# Mutating a nanobody against glutaredoxin

A tyrosine on a β-strand of glutaredoxin stood out at the site studied here: a nanobody loop met it with both backbone hydrogen bonds and an aromatic ring. Nearby lay a leucine and several acidic side chains.

Target sequence: MNTIVLYTNGGQESDRCRDLLISLNGEFLEYQLDEDFNDRQFRSEFGERAEYPQVAVGYEHIGGLKETLHYLKEEGLI

Starting nanobody: EVQLLESGGGEVQPGGSLRLSCAASGFTFSRKIMSWYRQAPGKQREWVSVIWTTGSTRYAESVKGRFTISRDNAKNTLYLQMSSLRAEDTAVYYCAKPKFGSGDPYDAGYYYWGQGTLVTVKP

Predicted structure:
Amino acid sequence: MNTIVLYTNGGQESDRCRDLLISLNGEFLEYQLDEDFNDRQFRSEFGERAEYPQVAVGYEHIGGLKETLHYLKEEGLI
Amino acid sequence: EVQLLESGGGEVQPGGSLRLSCAASGFTFSRKIMSWYRQAPGKQREWVSVIWTTGSTRYAESVKGRFTISRDNAKNTLYLQMSSLRAEDTAVYYCAKPKFGSGDPYDAGYYYWGQGTLVTVKP
Repeated sequence: MNTIVLYTNGGQESDRCRDLLISLNGEFLEYQLDEDFNDRQFRSEFGERAEYPQVAVGYEHIGGLKETLHYLKEEGLI
Repeated sequence: EVQLLESGGGEVQPGGSLRLSCAASGFTFSRKIMSWYRQAPGKQREWVSVIWTTGSTRYAESVKGRFTISRDNAKNTLYLQMSSLRAEDTAVYYCAKPKFGSGDPYDAGYYYWGQGTLVTVKP
């Protein structure tokens, strides 16, 4: 199983996604806007229309909070 | 800027104990995983342990049961309690934080490192 990677800003959706992963005792990496990366790097990785947060697993871009919930359900983790 | 400062190394006899500390700054410590790595003379740097933001821990098989990683988020400090030390544990120990681009907490290629602290276990 590849590691879950969470890319956040200071917004509520980012906080909710972090709280979700913490509540599941998830082992995840977090990278934060303006601490670990800048917006240009984010857009280069996830696209010009991407919204925060973004979750990746291994090399697969999963998406935001809703997509992460779908992923976790399909993997049997929730 | 990310800064990691290890301390607590020294000389010990086989079977002895040491506690390593790592003072961290320049990032939101409580939201980042932290790891210990070590490098013995003439060898590749190897992973020792990781502590996740949730408090979950994992250890290299060679140290499991002897080393305990912990963190104090209020003090921005990472610890490694080492016991039952052996000659093969002799190494420079490094505190490590993944940098952007890393998707694998066990891969040393994309990490910020401290200067290291030397642990010598006498023969």

All structures were computed, and each mutation's effect was inferred from them rather than measured. Residues are numbered sequentially along each chain, not by an antibody convention.

In the starting binder, CDR1 faced the target's Glu30, Gln32, Glu35 and Asp36. CDR2 lay against the target's Asn25, Glu27 and Phe28, and CDR3 reached its Leu29 and the tyrosine, Tyr31. This design served as the first running best.

## Proline 105 to threonine

The predicted affinity conferred by mutating proline 105 to threonine trailed that of the running best. In CDR3, Pro105 had rested against the target's Thr3. Threonine only grazed that residue, and the binder's Trp52 lost contact with it too. The proline ring, which may have helped shape the loop, was retained.

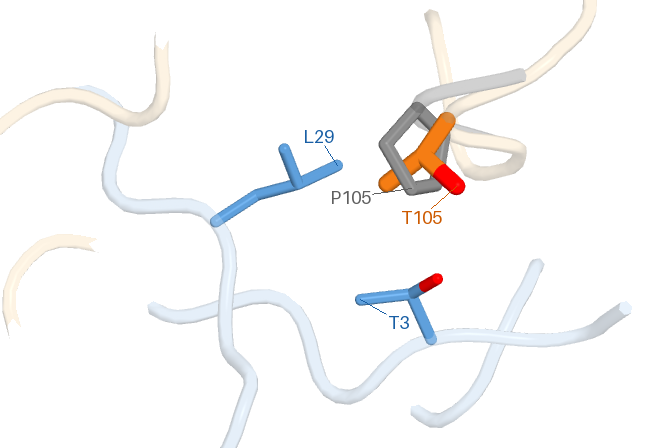
Proline 105 to threonine, with the old side chain gray, the new one orange, and target residues Thr3 and Leu29 blue. These views use one predicted model apiece and draw its polar contacts as dashes; the text goes by what most predictions agree on, which may be fewer bonds.

## Aspartate 104 to serine

Following mutation of aspartate 104 to serine, the target was predicted to be bound better, and this design became the running best. Aspartate had only brushed the target's Leu29, and serine lay just as lightly against Leu29 and Thr3. Elsewhere, the binder's Arg58 gained packing against the target's Glu27. These small shifts explained little, though shedding a negative charge may have suited an acidic target.

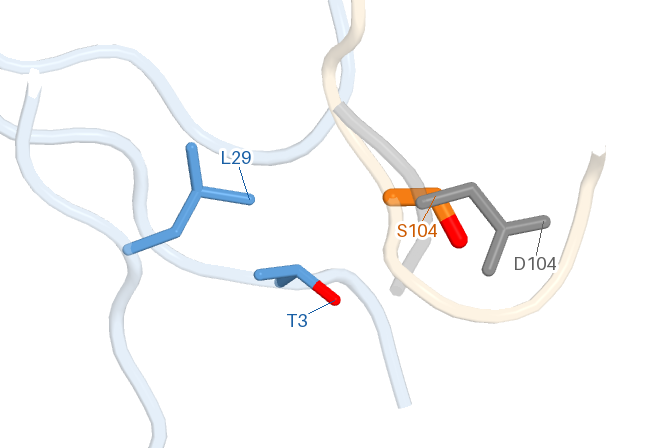
Aspartate 104 to serine, with target residues Thr3 and Leu29.

## Isoleucine 33 to threonine and tryptophan 52 to methionine

Changing isoleucine 33 to threonine and tryptophan 52 to methionine made the binder's modelled hold far looser. The broad Trp52 ring had covered the target's Thr3, Glu27 and Phe28, whereas methionine reached only Glu27. The binder's Thr33 still touched the target's Leu29 and added a hydrogen bond to the Phe28 backbone. Lost aromatic packing was a plausible cause, but the mutations were not separated, and neither was kept.

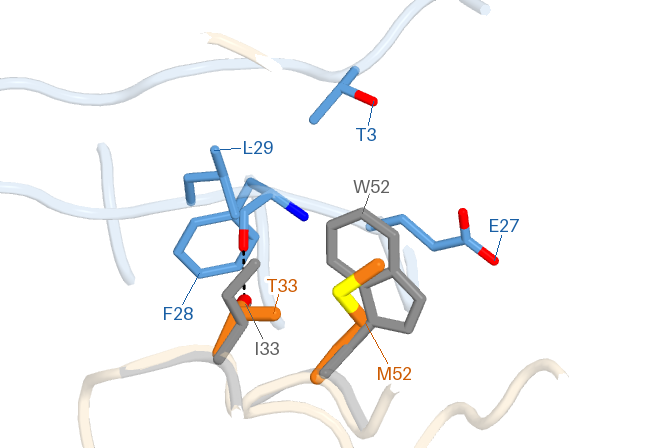
Isoleucine 33 to threonine and tryptophan 52 to methionine, with target residues Thr3, Glu27, Phe28 and Leu29.

## Tryptophan 52 to histidine and lysine 99 to proline

Applied together, tryptophan 52 to histidine and lysine 99 to proline were predicted to be highly detrimental to binding. The first shrank the CDR2 ring, and the second altered a CDR3 backbone that had hydrogen-bonded to the target's Tyr31. The complex could not be modelled reliably, and this design alone could not apportion the loss. Both mutations were dropped.

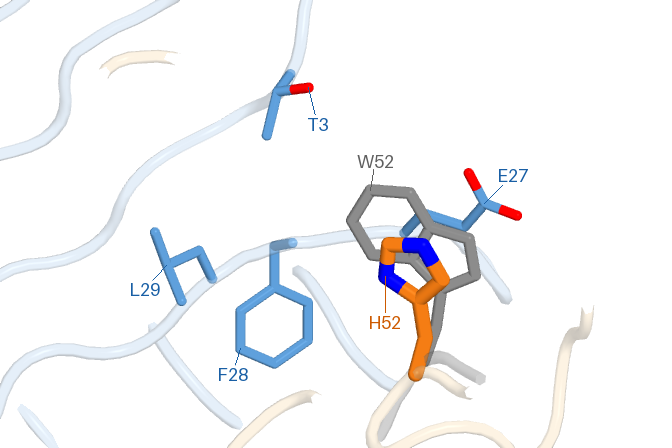
Tryptophan 52 to histidine, with target residues Thr3, Glu27, Phe28 and Leu29.

## Lysine 32 to asparagine

Mutating lysine 32 to asparagine weakened predicted binding. In CDR1, Lys32 had formed salt bridges with the target's Glu35 and Asp36 and a hydrogen bond with its Gln32. Shorter and uncharged, asparagine scarcely reached them. The binder's Arg31 picked up a hydrogen bond to the target's Gln32, apparently too little compensation, and lysine stayed.

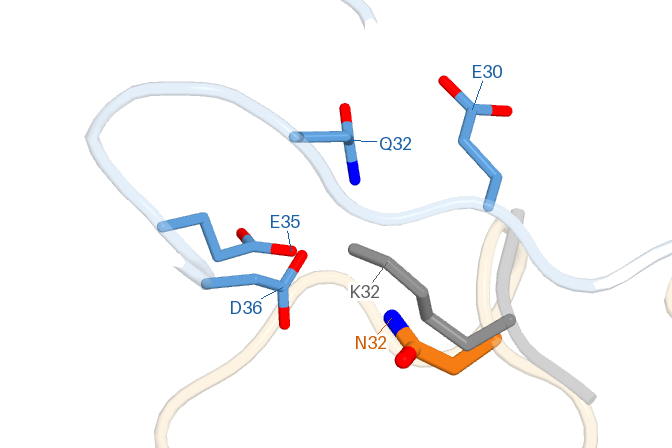
Lysine 32 to asparagine, with target residues Glu30, Gln32, Glu35 and Asp36.

## Tryptophan 52 to histidine

On its own, tryptophan 52 to histidine appeared to impair computed binding severely and was discarded. No dependable arrangement of the complex emerged, even with the binder's Lys99 intact. Histidine is aromatic but smaller and more polar than tryptophan, so spanning the target's Thr3, Glu27 and Phe28 probably required the larger ring.

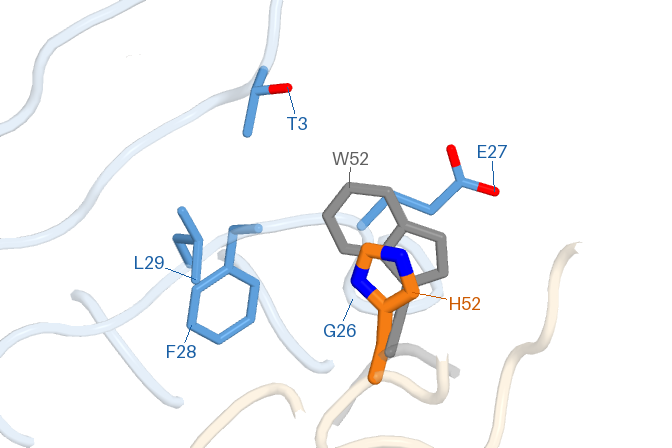
Tryptophan 52 to histidine, with target residues Thr3 and Gly26 through Leu29.

## Phenylalanine 100 to asparagine

The predicted affinity after mutating phenylalanine 100 to asparagine fell far below that of the running best. In CDR3, Phe100 had nestled among the target's Tyr7, Tyr31, Phe37 and Gln41. A small polar amide was presumably a poor partner for this largely aromatic patch, although the model was too uncertain to place it. Phenylalanine was retained.

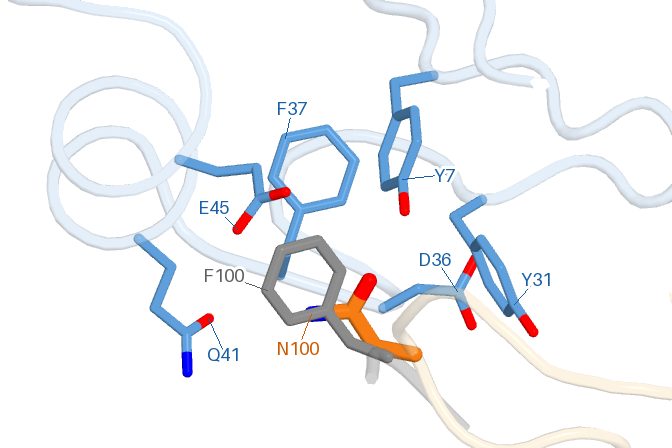
Phenylalanine 100 to asparagine, with target residues including Tyr7, Tyr31, Phe37 and Gln41.

## Lysine 99 to proline

Following mutation of lysine 99 to proline alone, the target was expected to be bound far worse, and the running best stood. Lys99 had engaged the target's Tyr31 through its backbone. Proline lacks an amide hydrogen and restricts backbone geometry, so it may have broken that bond or distorted the loop. No reliable structure was available to distinguish these explanations.

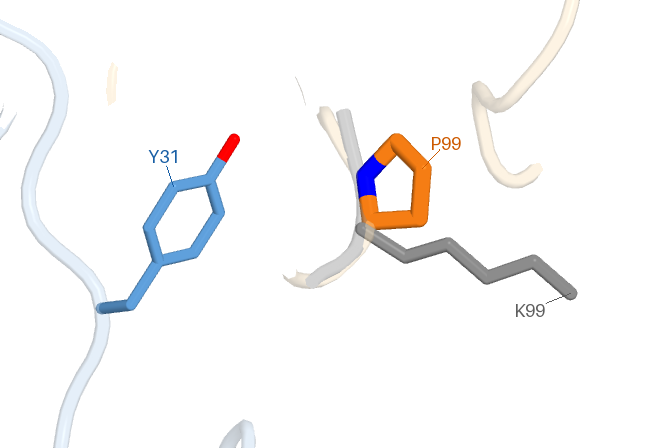
Lysine 99 to proline, with target residue Tyr31.

## Threonine 54 to asparagine and serine 104 to tyrosine

Changing threonine 54 to asparagine and serine 104 to tyrosine greatly loosened the predicted hold on the target. Asparagine hydrogen-bonded to the backbone of the target's Asn25 and touched Gly26, while tyrosine packed against and hydrogen-bonded to the target's Tyr59. However, the binder's Lys32, Trp52 and Arg58 each lost some packing. The larger side chains may have unsettled the wider interface. Neither could be blamed alone, and neither was kept.

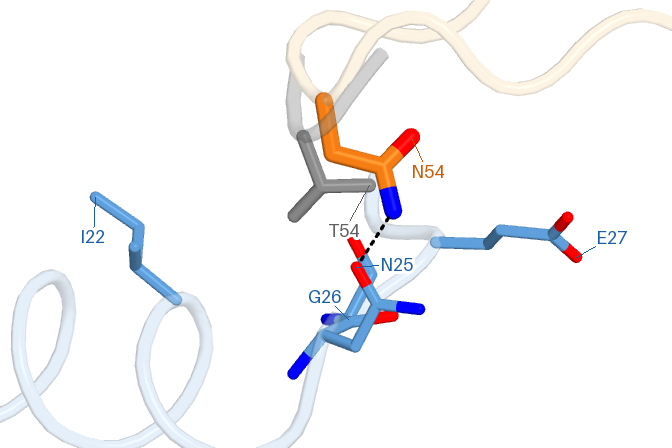
Threonine 54 to asparagine, with target residues Ile22, Asn25, Gly26 and Glu27.

## Threonine 54 to glycine

Applied to this binder, threonine 54 to glycine was predicted to benefit binding. Threonine had leaned on the target's Asn25, whereas glycine made a backbone-to-backbone hydrogen bond with its Gly26. The binder's Thr53 and Ser56 gained packing against the target's Phe28 and Glu27, respectively, though the binder's Lys32 and Arg58 lost some. Removing the side chain probably let CDR2 settle closer. This design became the running best.

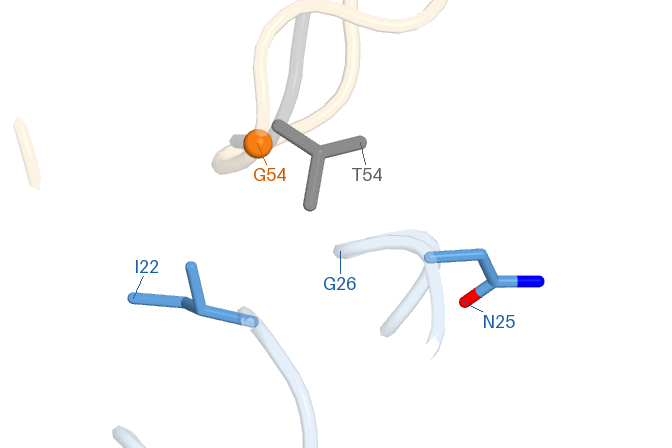
Threonine 54 to glycine, with target residues Ile22, Asn25 and Gly26.

## Phenylalanine 100 to alanine

Mutating phenylalanine 100 to alanine weakened modelled binding and was not carried forward. The methyl group touched the target's Tyr31 and Asp36 but gave up Tyr7, Phe37 and Gln41. The penalty was milder than that of asparagine in the earlier background, suggesting that both size and nonpolar character mattered here.

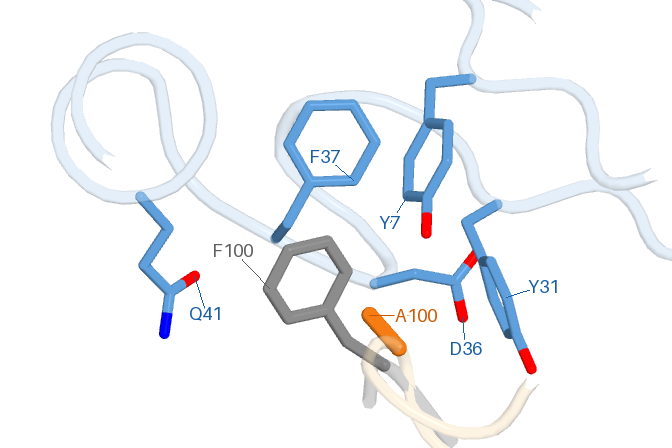
Phenylalanine 100 to alanine, with target residues Tyr7, Tyr31, Asp36, Phe37 and Gln41.

## Aspartate 107 to glutamate

Mutating aspartate 107 to glutamate appeared to have essentially no effect on predicted binding. Neither side chain at this CDR3 position made lasting contact with the target, and the exchange preserved the charge while adding only a methylene group. The running best was unchanged.

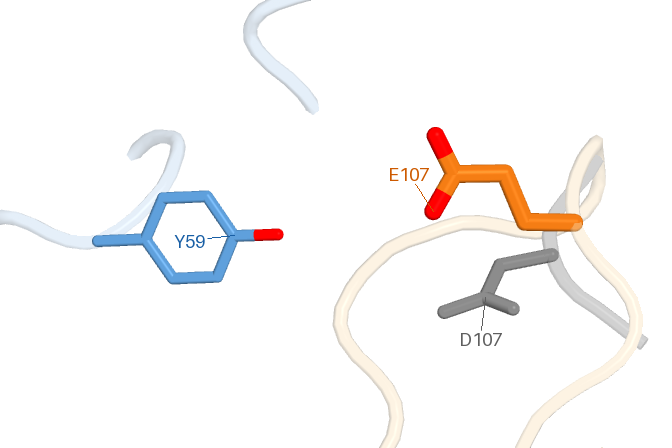
Aspartate 107 to glutamate, with target residue Tyr59.

## Proline 98 to arginine

The computed affinity conferred by proline 98 to arginine trailed that of the running best. Arginine still lay against the target's Leu29, and other CDR3 residues gained packing, but the backbone of the binder's Ser102 lost its hydrogen bond to the target's Tyr31. Proline may have held the loop in a shape that supported this bond, and it was retained.

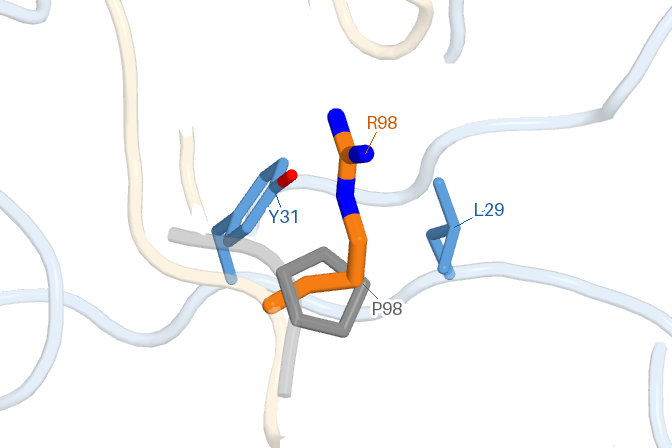
Proline 98 to arginine, with target residues Leu29 and Tyr31.

## Isoleucine 33 to valine

Following mutation of isoleucine 33 to valine, the target was predicted to be bound about as well as by the running best. Valine, also branched and nonpolar, preserved the contact with the target's Leu29, while the binder's Pro98 shifted from that leucine to the target's Tyr31. Isoleucine's extra carbon seemed dispensable, but this design was not adopted.

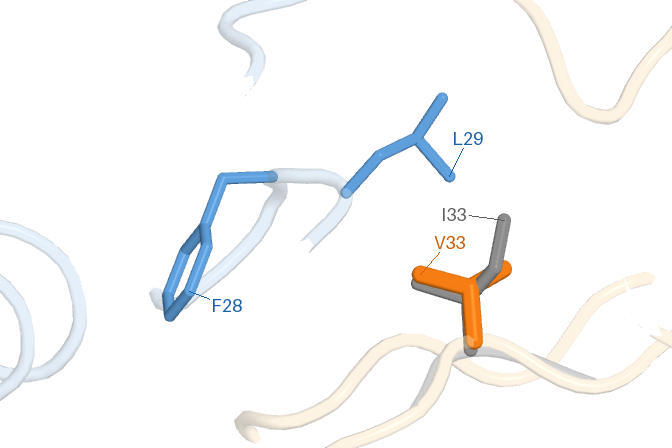
Isoleucine 33 to valine, with target residues Phe28 and Leu29.

## Glycine 103 to histidine

Changing glycine 103 to histidine tightened the binder's predicted hold. Lacking a side chain, glycine had merely skimmed the target's Thr3, Val5 and Leu29. Histidine packed against the target's Val5, Gly58 and Tyr59, probably covering unused surface, and no contacts were lost elsewhere. This design became the running best.

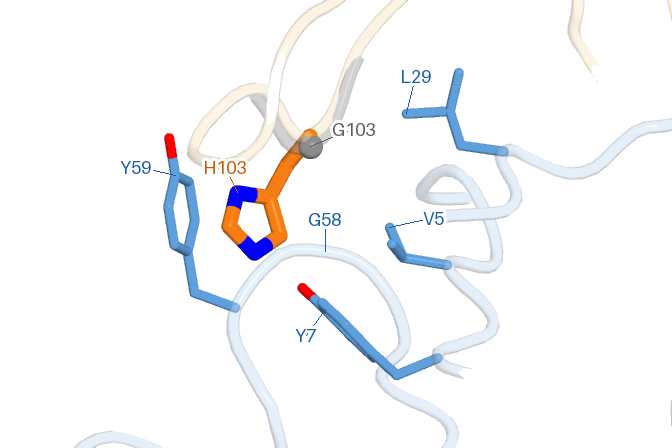
Glycine 103 to histidine, with target residues Val5, Tyr7, Leu29, Gly58 and Tyr59.

## Isoleucine 33 to valine and alanine 108 to glycine

Applied together, isoleucine 33 to valine and alanine 108 to glycine were predicted to be beneficial for binding, and both were carried forward. Valine maintained contact with the target's Leu29, which the binder's Pro98 again lost. Position 108 had no persistent target contact before or after, so the contacts did not explain the gain. Valine's earlier neutrality hinted at a role for glycine's flexibility, but the background had changed and Gly108 was never tested alone.

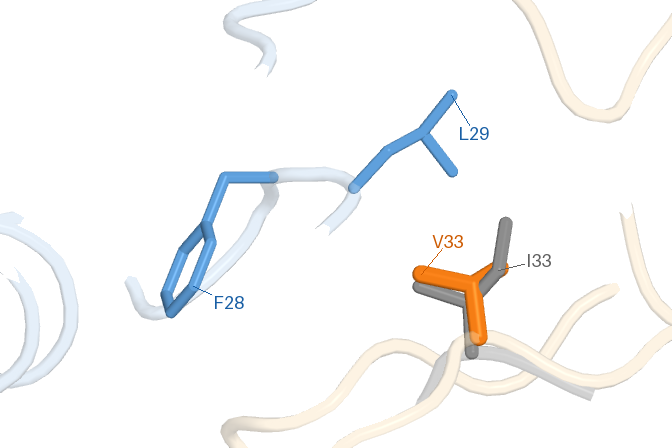
Isoleucine 33 to valine, with target residues Phe28 and Leu29.

## Lysine 32 to histidine and tryptophan 52 to lysine

Mutating lysine 32 to histidine and tryptophan 52 to lysine sharply weakened predicted binding and left the binder's placement uncertain. Histidine, mostly uncharged, was unlikely to replace the salt bridges to the target's Glu35 and Asp36. Lysine could in principle pair with the target's Glu27 but offered no broad ring. Either mutation might have caused the loss, and both were dropped.

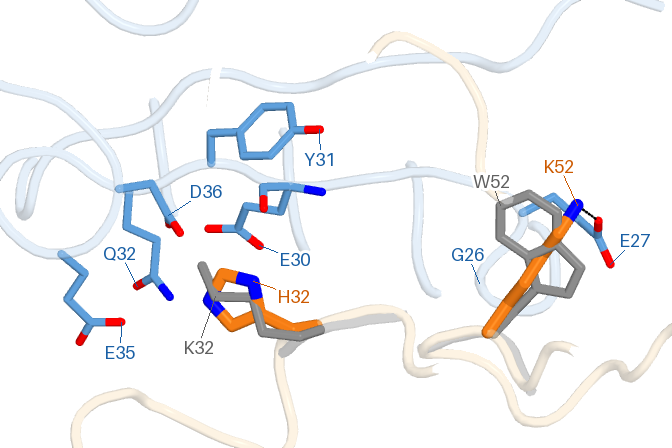
Lysine 32 to histidine and tryptophan 52 to lysine, with target residues including Glu27, Gln32, Glu35 and Asp36.

## Arginine 31 to tyrosine

Mutating the binder's arginine 31 to tyrosine appeared to leave modelled binding about the same. Arginine had touched the target's Arg18 and Glu30, bringing like charges close together. Tyrosine kept those contacts without the charge and also reached the target's Gln32. Relief from repulsion may have been offset by lost attraction to nearby acidic residues. Arginine stayed.

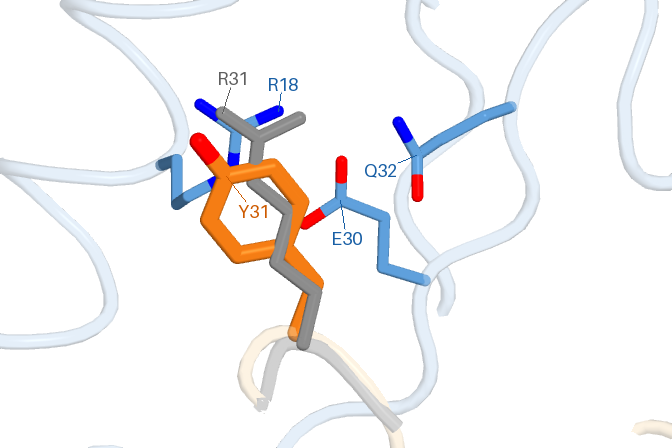
Arginine 31 to tyrosine, with target residues Arg18, Glu30 and Gln32.

## Lysine 32 to phenylalanine

The predicted affinity conferred by lysine 32 to phenylalanine lagged far behind that of the running best. The ring rested against the target's Glu30 and Asp36 but forfeited the salt bridges to Glu35 and Asp36 and the hydrogen bonds to Gln32 and the Glu30 backbone. The binder's Phe27, Arg31 and Thr53 also lost packing. As with asparagine, the missing charge probably mattered, here compounded by nonpolar bulk. Lysine was retained.

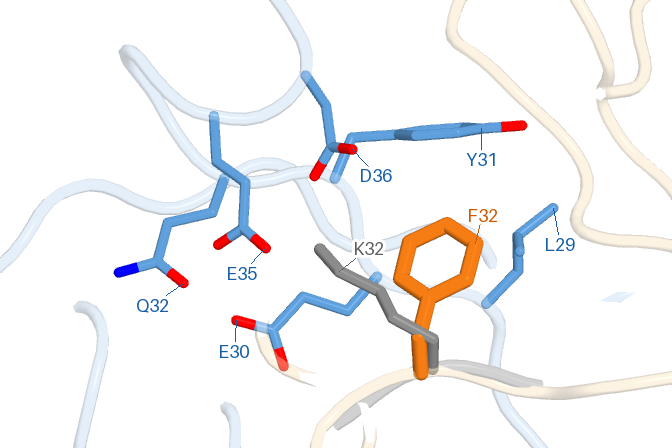
Lysine 32 to phenylalanine, with target residues including Glu30, Gln32, Glu35 and Asp36.

## The accumulated mutations

The best design overall combined isoleucine 33 to valine, threonine 54 to glycine, glycine 103 to histidine, aspartate 104 to serine and alanine 108 to glycine. Its predicted binding far exceeded that of the start, and its interface was modelled with confidence.

Final nanobody: EVQLLESGGGEVQPGGSLRLSCAASGFTFSRKVMSWYRQAPGKQREWVSVIWTGGSTRYAESVKGRFTISRDNAKNTLYLQMSSLRAEDTAVYYCAKPKFGSHSPYDGGYYYWGQGTLVTVKP

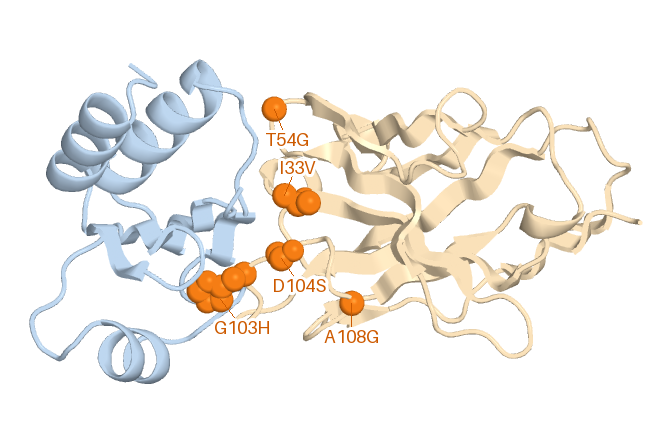
The whole final complex, with the target pale blue, the binder pale orange and side chains that differ from the start as orange spheres.

## What the predictions favored

The predictions favored a binder anchored at positions 32, 52 and 100. Position 32 called for a long, positive side chain facing the target's Glu35 and Asp36. Position 52 called for a broad aromatic ring across the target's Thr3, Glu27 and Phe28, and position 100 for a nonpolar ring among its Tyr7, Tyr31 and Phe37.

Around these anchors, the models preferred glycine at 54, for a backbone bond to the target's Gly26, and histidine at 103, which in the final complex also hydrogen-bonded to the backbone of the target's Gly58. Serine outperformed aspartate at 104, and either valine or isoleucine at 33 suited the target's Leu29.

The predictions argued against shrinking the aromatic anchors, neutralizing Lys32, replacing the prolines at 98 and 105, or placing one at 99. Added contacts did not by themselves ensure a gain, and every favored design preserved the CDR3 backbone's hydrogen bonds to the target's Tyr31.